# Fitting a helical minibinder to FliJ

The starting design is a 78-residue minibinder with three helices, two of which lie against a largely helical surface of the flagellar protein FliJ from Ascidiaceihabitans.

Target sequence: MKNLEDLNALTQMKYQKEQQVLQVFLKREEKLRDDLAELRQQEEDGRSLGFDDANASKALGSDVLWAKWLSKARNALNYELAQVMVQKEAHLQRVRQAYGKVLVSDTLSASHKAQISSKRQKRNLENVLEHFKFRQI

Starting design: DLRRLLRNMRRPARFALRIAGSPDDIRDFIRAFKAHFLSILRSIAERDGGDSREARREVRRLRRAVERLARDLERRLR

Folding the sequences together gives this model.
């Protein structure tokens, strides 16, 4: 087993996994923000259909129920968005930690390869010197 | 403007189904939805020609569409 090569592969896999999990929350955040924008548009569309304060008879029931439903929907979406943003932050930290381990693993692998190369050069030189020594005798 | 009103009814309905946490949430939506859009139709009929045969026919057509959409939502609760 090439210890450092296997470690490097594991850190890369962990980083990719954490990125995939983070992506789930990023997509959910985007969808929730799109939903809130759509809800805001529906509130504005209701005004353009002639729902203004000048028509006091609207307040007797139908507009109250509708306004309550829109408010409830907005609160539910904001609550879920807040929960998703907490999860997103937590997973951002996990991605950062996993990436840090990739950087350490890359550095160790590069350092190890340099040591192996240096030892080979030294061993090759020793072999040449030993070969030259036999020839002289 | 039937197409515009129908679009303004369908989007909230799809949205309500997606965000609802319980069947009671959908029942509350259906109640508010019917009250809201039937009130709009009543106001249109009173303002633009409650005496016009064509206006009354259009309002009846839209009213049936509102009720049909509400029934469709109720069936999806099952």
């Amino acid at each position: 087993m090439k210890n450092l090569e296997d470690l490097n592969a594991l850190t890369q896999m962990k980083y990719q996994k954490e990125q995939q999990v983070l992506q789930v929350f990023l997509k959910r955040e985007e969808k929730l923000r799109d939903d809130l924008a759509e809800l805001r548009q529906q509130e504005e569309d209701g005004r353009s259909l002639g729902f203004d304060d000048a028509n006091a008879s609207k307040a007797l029931g139908s507009d109250v129920l509708w306004a309550k439903w829109l408010s409830k929907a907005r609160n539910a979406l904001n609550y879920e968005l807040a929960q998703v943003m907490v999860q997103k932050e937590a997973h951002l930290q996990r991605v950062r930690q996993a990436y840090g381990k990739v950087l350490v693993s890359d550095t160790l692998s590069a350092s190890h390869k340099a040591q192996i190369s240096s030892k080979r050069q030294k061993r090759n030189l020793e072999n040449v010197l030993e070969h030259f020594k036999f020839r002289q005798i | 403007d039937l197409r515009r009103l129908l679009r303004n009814m369908r989007r909230p309905a799809r949205f309500a189904l997606r965000i609802a946490g319980s069947p009671d949430d959908i029942r509350d939506f259906i109640r508010a939805f019917k009250a809201h859009f039937l009130s709009i139709l009543r106001s249109i009929a009173e303002r633009d020609g409650g005496d016009s045969r064509e206006a009354r026919r259009e309002v009846r057509r839209l009213r049936r569409a509102v009720e049909r959409l509400a029934r469709d939502l109720e069936r999806r609760l099952r």

All structures and binding effects described here are inferred by computation, not observed in experiments.

On binder helix 1, R11 and R18 form salt bridges with target E38 and D35, while F15 rests against target D35, L39 and L77. On helix 2, F29, A32, H36 and F37 gather around target W66, and I40 meets target F51 in a loop. Each mutant is built from the incumbent, the best design so far, and compared with it. Substitutions always refer to the binder.

## Around target W66 and L49

Would the F29Y mutant outcompete the incumbent for the target?

Prediction: No, plausibly it would lose. Binder F29, on helix 2, lies against target W66 and W69, and with tyrosine there no reliable bound arrangement emerges. The added hydroxyl may be hard to accommodate beside these rings without a hydrogen-bond partner.

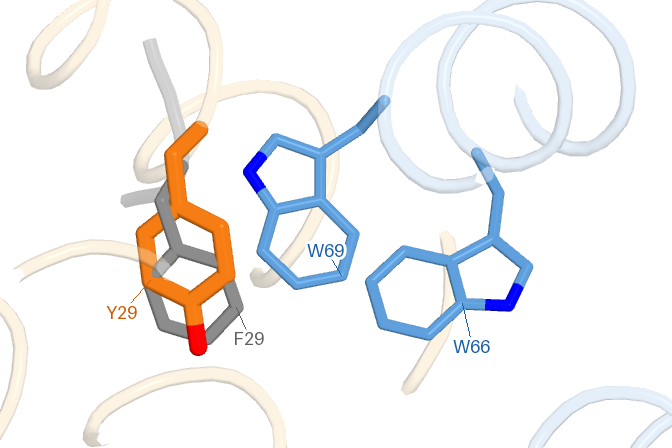
F29Y beside target W66 and W69, with the old side chain gray, the new one orange and target residues blue. Dashes in these pictures mark polar contacts in a single prediction; some don't hold up in repeat predictions, and the text doesn't count them.

Does combining N8G, A32L and F33Y hurt or help binding?

Prediction: It hurts. In the incumbent, N8 contacts target L49, A32 sits against target L65 and W66, and F33 grazes W66. The mutant cannot be placed with confidence. Glycine may loosen helix 1, or the larger side chains may crowd helix 2, but their effects cannot be separated.

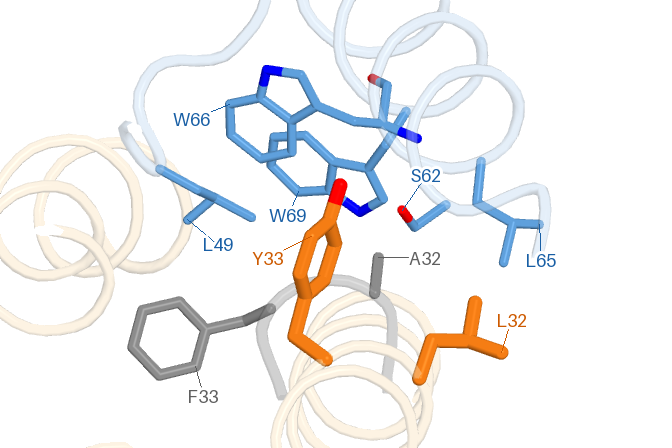
A32L and F33Y with target L49, S62, L65, W66 and W69.

How does the L5M mutant fare against the target compared with the incumbent?

Prediction: It fares about equally. Binder L5, on helix 1, only brushes target L49, and methionine finds no lasting contact. Exchanging hydrophobic side chains at this margin seems to matter little, and L5 stays.

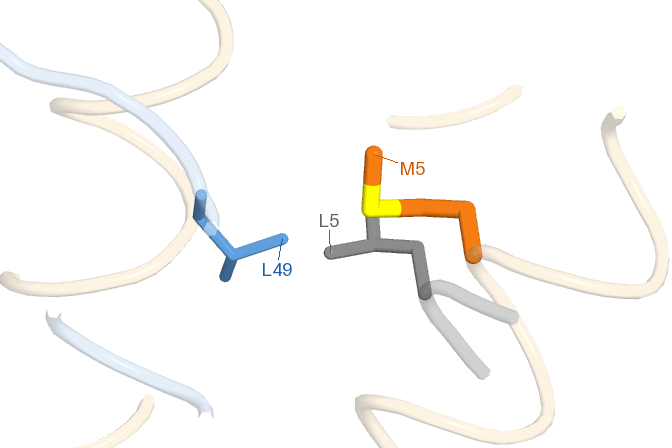
L5M near target L49.

Does the A32W mutant retain, exceed or fall short of the incumbent's binding?

Prediction: It falls short. The methyl group of binder A32 fits against target L65 and W66, whereas the tryptophan mutant has no convincing fit. The helices probably approach too closely here to admit a large ring.

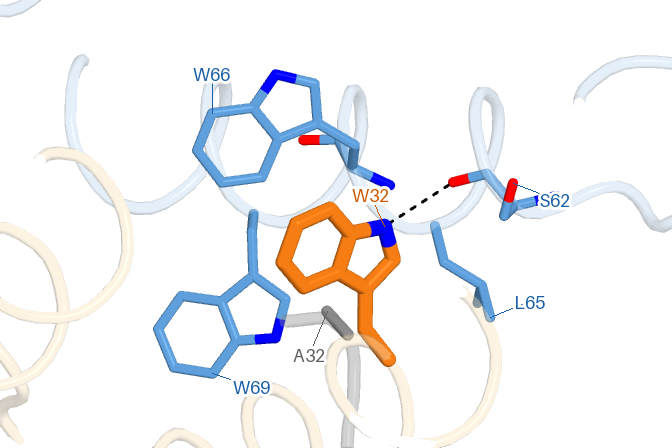
A32W among target S62, L65, W66 and W69.

What's the binding verdict on P12Y, D25E and A32W together?

Prediction: Unfavorable, with weaker binding. Binder P12, on helix 1, contacts target Q42 and W66, and D25, on helix 2, pairs with target K72. The mutant's placement is uncertain. A32W already loses alone, so this says little about the other two substitutions.

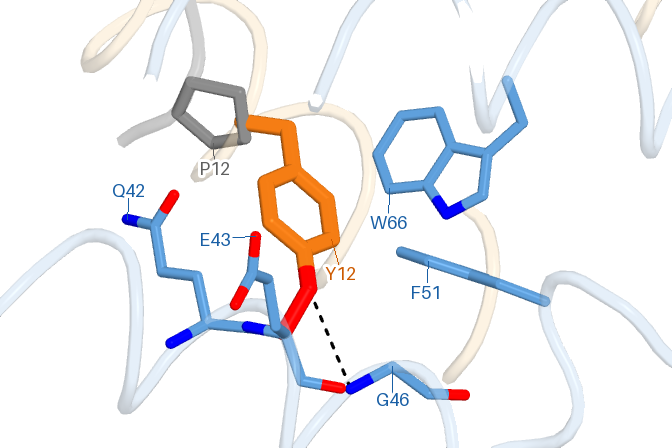
P12Y with target Q42, E43, G46, F51 and W66.

Do R4M, F33H and I40V together improve or worsen binding?

Prediction: They worsen it. Binder R4 hydrogen-bonds to target S48, F33 skims target W66, and I40 leans on target F51. Methionine lacks arginine's hydrogen-bond donors, histidine adds polarity and valine shortens the reach. With no dependable model of the mutant complex, the cause remains open.

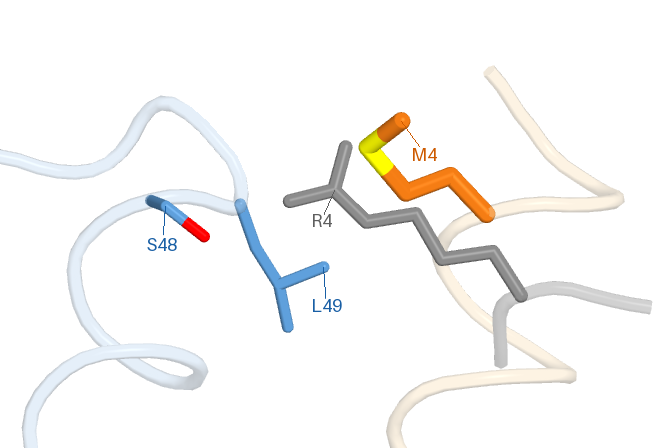
R4M beside target S48 and L49.

## The binder's body and the edge near target F51 and N55

Would the A55L mutant outcompete the incumbent?

Prediction: Plausibly not; they look evenly matched. Binder position 55, on helix 3, holds no contact with the target as either alanine or leucine. Binder I19 picks up target L77 without evident benefit, and the starting design remains the incumbent.

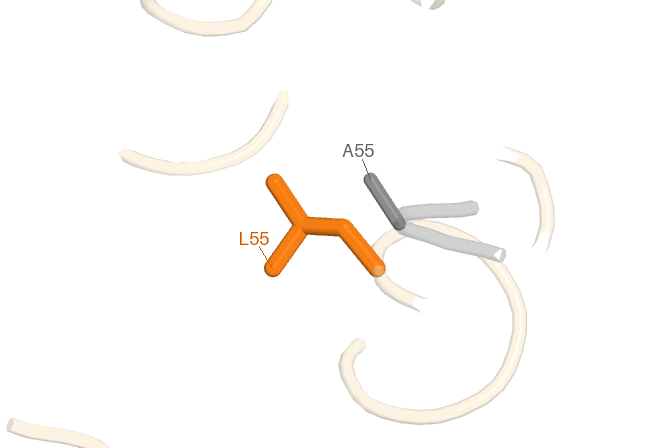
A55L, with the old binder laid onto the new pose and no target residue near enough to draw.

Does the combination of M9I, I26L and S43N hurt or help binding?

Prediction: It helps. On helix 2, S43 hardly reaches target N55, while the longer asparagine settles against it. Binder I19 also gains contact with target W69. Positions 9 and 26 stay off the interface but might adjust the binder's internal packing. No single substitution can be credited, and all three enter the new incumbent.

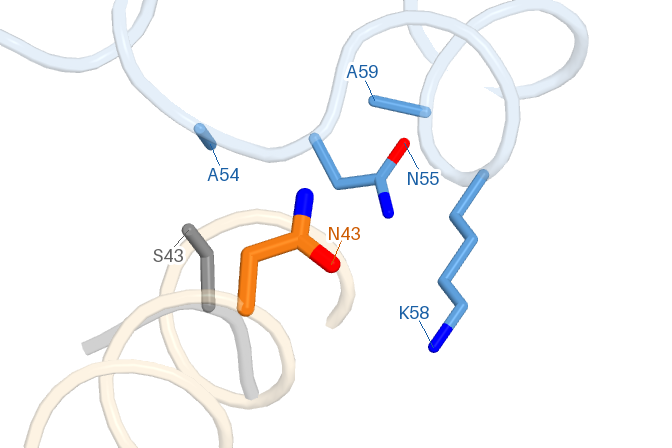
S43N with target A54, N55, K58 and A59.

How does a mutant with F33V, A35L and E46K fare against the incumbent?

Prediction: It fares far worse. Along helix 2, F33 lightly touches target W66, A35 lies against target S62, and E46 forms a salt bridge with target K58. The mutant yields no trustworthy pose. Charge reversal could turn attraction to K58 into repulsion, though the two size changes may also contribute.

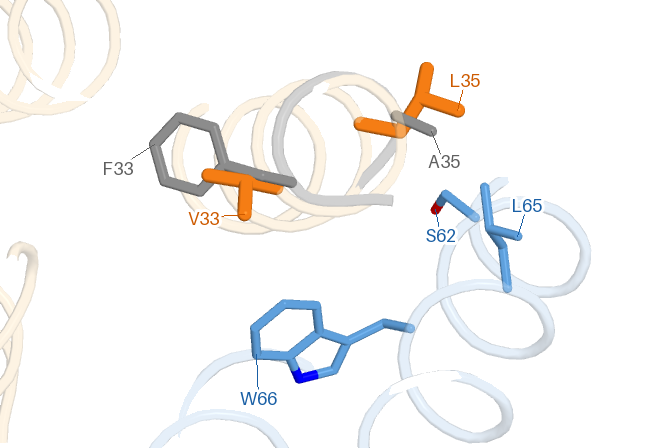
A35L and F33V near target S62, L65 and W66.

Does I40V alone retain, exceed or fall short of the incumbent's binding?

Prediction: It falls short. Valine keeps isoleucine's contact with target F51 and adds L49, so the local contacts do not explain the loss. Farther away, binder R11 loses its salt bridges to target E38 and D45, although R18 gains one to E38 and I19 meets target A73. The shorter side chain may subtly alter how the binder sits.

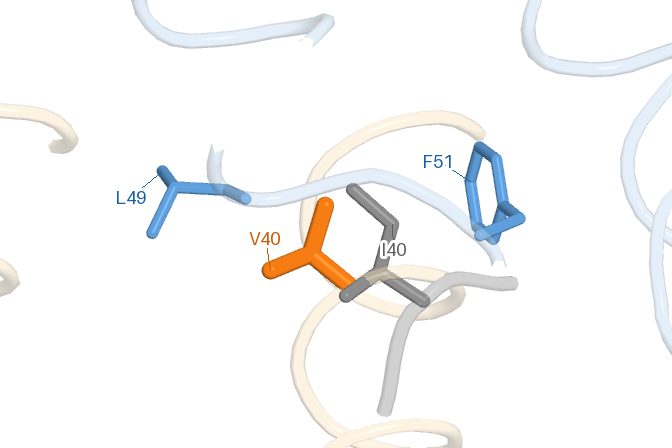
I40V beside target L49 and F51.

## Along the paired binding helices

What's the binding verdict on F15L?

Prediction: Favorable, with stronger binding. On helix 1 of the incumbent, F15 contacts target D35, E38, L39, Q42 and W69, whereas leucine contacts D35, L39 and L77. Binder N8 gains hydrogen bonds to target Q42 and D45, though it leaves L49 and binder R11 loses its bridge to D45. The smaller hydrophobic side chain may let the helix seat more comfortably. F15L is carried forward.

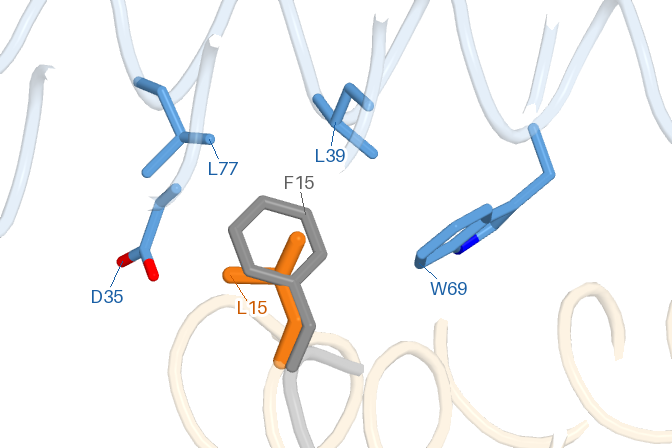
F15L with target D35, L39, W69 and L77, the old binder laid onto the new pose.

Do A35N, S39T and N43I together improve or worsen binding?

Prediction: Neither; they look neutral. On helix 2, position 35 trades packing against target S62 for a faint touch of D63, and position 39 moves its slight contact from target S62 to L60. Isoleucine at 43 replaces a glancing contact with target N55 by packing against F51 and A56. Gains and losses may cancel, and the incumbent stays.

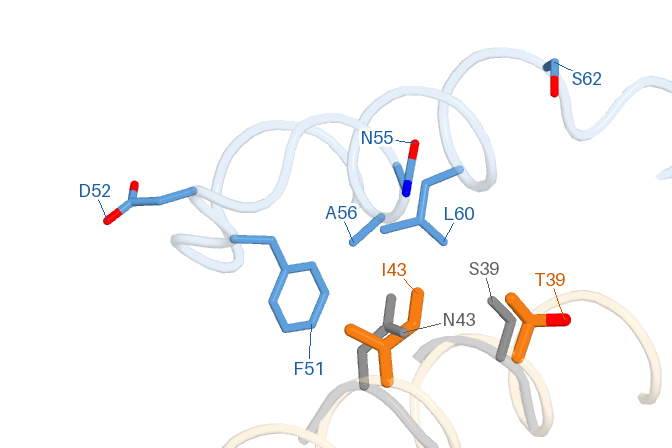
N43I and S39T with target F51, N55, A56, L60 and S62.

Would a mutant with P12L, F29M and R31G outcompete the incumbent?

Prediction: No, plausibly it would lose by a wide margin. Binder P12 contacts target Q42 and W66, F29 contacts target W66 and W69, and R31 lies along target L65. No credible complex emerges for the mutant. Extra bulk at 12, the missing ring at 29 and a helix-loosening glycine at 31 are all possible causes.

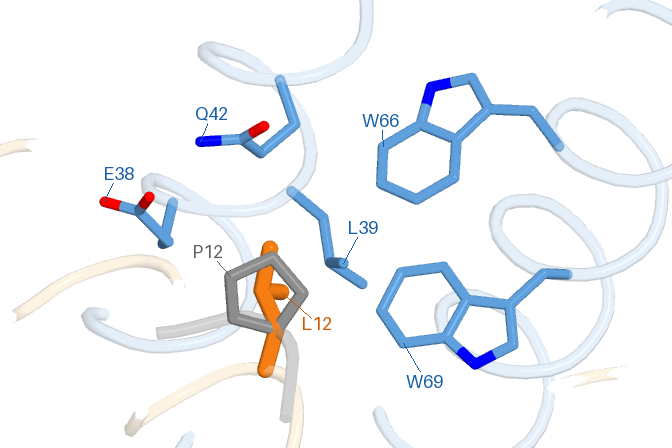
P12L among target E38, L39, Q42, W66 and W69.

Does P12A hurt or help binding?

Prediction: It helps. Alanine touches target Q42 and W66 more lightly than proline does, but it restores the backbone amide hydrogen and may make helix 1 more regular. Binder L15 gains target E38, and I19 exchanges target A73 for D35 and L39, while the bridge from binder D25 to target K72 disappears. P12A joins the incumbent.

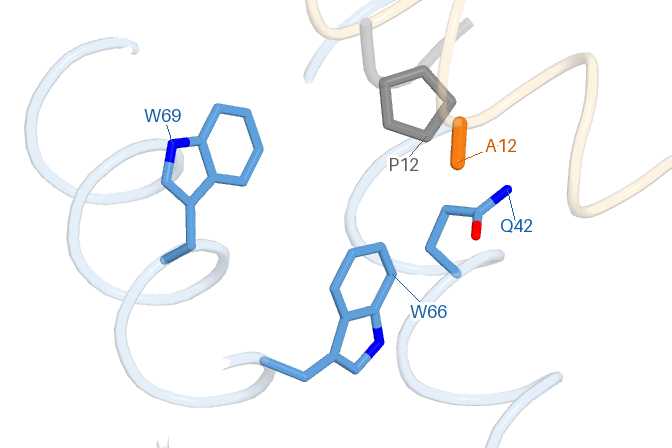
P12A beside target Q42, W66 and W69.

How does a mutant with N8S, R31P and E67R fare against the incumbent?

Prediction: It fares better. Serine keeps asparagine's backbone hydrogen bond with target Q42 and its bond to D45, and adds a side-chain bond to Q42. Position 31 still only grazes target L65, and position 67, on helix 3, remains off the interface. Elsewhere, binder R4 bonds to target S48 and D28 pairs with target K72, while D25 loses its hydrogen bonds to target W69. Serine is a plausible contributor but is not tested alone, and all three substitutions are kept.

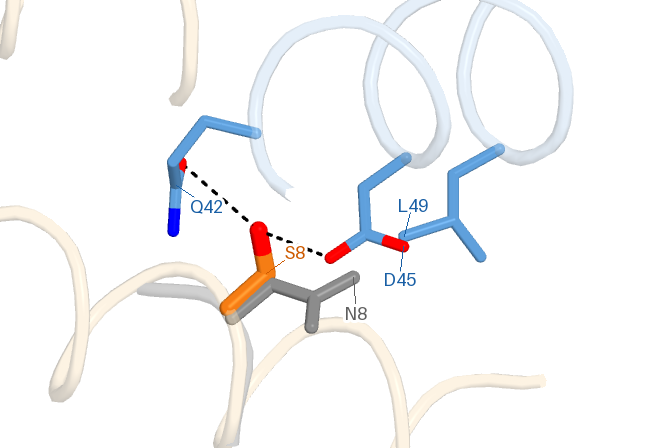
N8S with target Q42, D45 and L49.

## The start of helix 1 and the aromatic center

Does the R4L mutant retain, exceed or fall short of the incumbent's binding?

Prediction: It retains it. Leucine preserves the packing against target L49 but gives up arginine's salt bridge to target D45 and hydrogen bond to S48. These polar links may be worth little at a helix end, where water can compete for them. R4 stays.

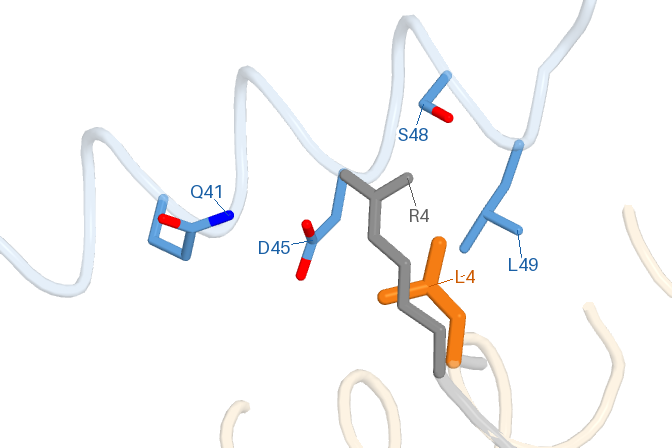
R4L near target Q41, D45, S48 and L49.

What's the binding verdict on L5E, D25N and F37I together?

Prediction: Unfavorable, with much weaker binding. Binder L5 now packs against target L49, which glutamate scarcely reaches, and isoleucine at 37 loses phenylalanine's contact with target W66. Position 25 brushes target W69 either way. The binder shifts, and although its A12 and F33 move onto W66, R4 loses its polar links. Lost hydrophobic packing is a likely cause, but no substitution is isolated.

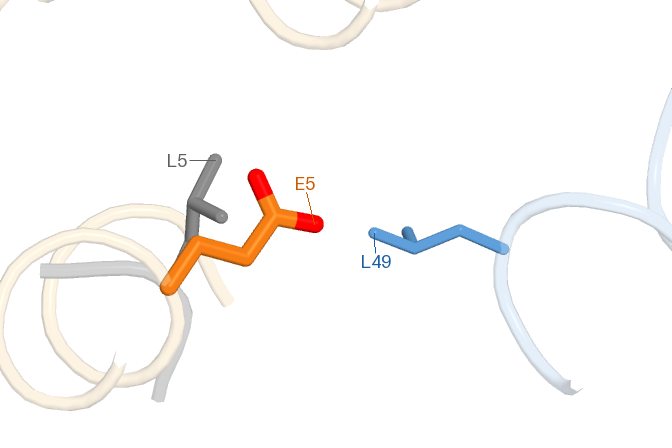
L5E beside target L49.

Do R18H, D25N and H36M together improve or worsen binding?

Prediction: They worsen it greatly. At binder position 18, the salt bridge to target D35 gives way to hydrogen bonds with target K31 and D35. Methionine at 36 contacts target G46, F51 and W66 but lacks histidine's hydrogen bonds to D63 and W66. Binder N25 gains a backbone hydrogen bond with target W69, and R4 loses its bridge to target D45. The new contacts apparently cannot replace the old polar pairings, though D25N, shared with the previous mutant, could also be responsible.

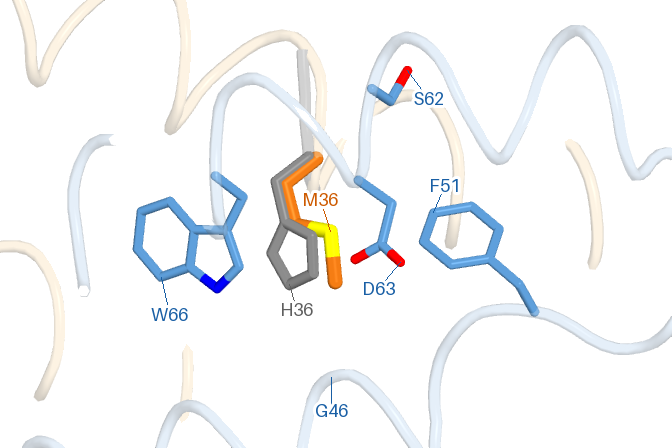
H36M among target G46, F51, S62, D63 and W66.

## The whole interface

The best design carries N8S, M9I, P12A, F15L, I26L, R31P, S43N and E67R. It is predicted to bind far better than the start, with a confidently modelled interface.

Final design: DLRRLLRSIRRAARLALRIAGSPDDLRDFIPAFKAHFLSILRNIAERDGGDSREARREVRRLRRAVRRLARDLERRLR

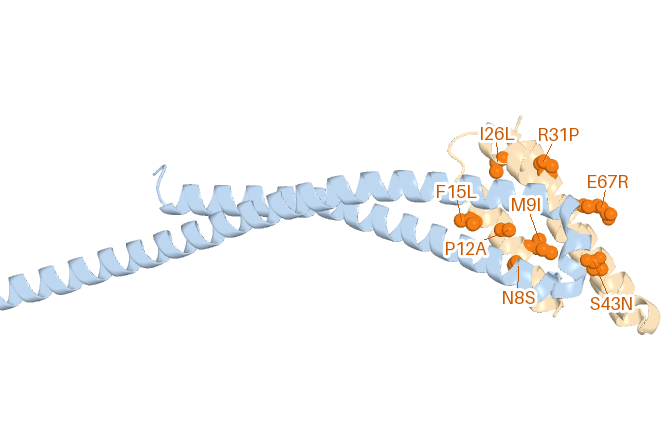
The final complex, with the target pale blue, the binder pale orange and side chains that differ from the start as orange spheres.

On binder helix 1, the predictions favor modest side chains: alanine over proline at 12 and leucine over phenylalanine at 15, each supported by a single substitution. Binder A16 and I19 add nonpolar packing against target W69. The acidic stretch of target D35, E38 and D45 is met by R18, R11 and a small hydrogen-bonding residue at 8, although the evidence for these is less direct.

On helix 2, they favor a close fit around target W66 and W69, with phenylalanine at 29 and a small residue at 32, along with isoleucine at 40 beside target F51. Combined substitutions also suggest keeping an aromatic ring at 37, a hydrogen-bonding histidine at 36 and an acid at 46. Binder positions 4 and 55 appear more tolerant. The predictions disfavor a hydroxyl at 29, bulk at 32, a shorter side chain at 40 and, more tentatively, a large residue at 12 or a negative charge at 5.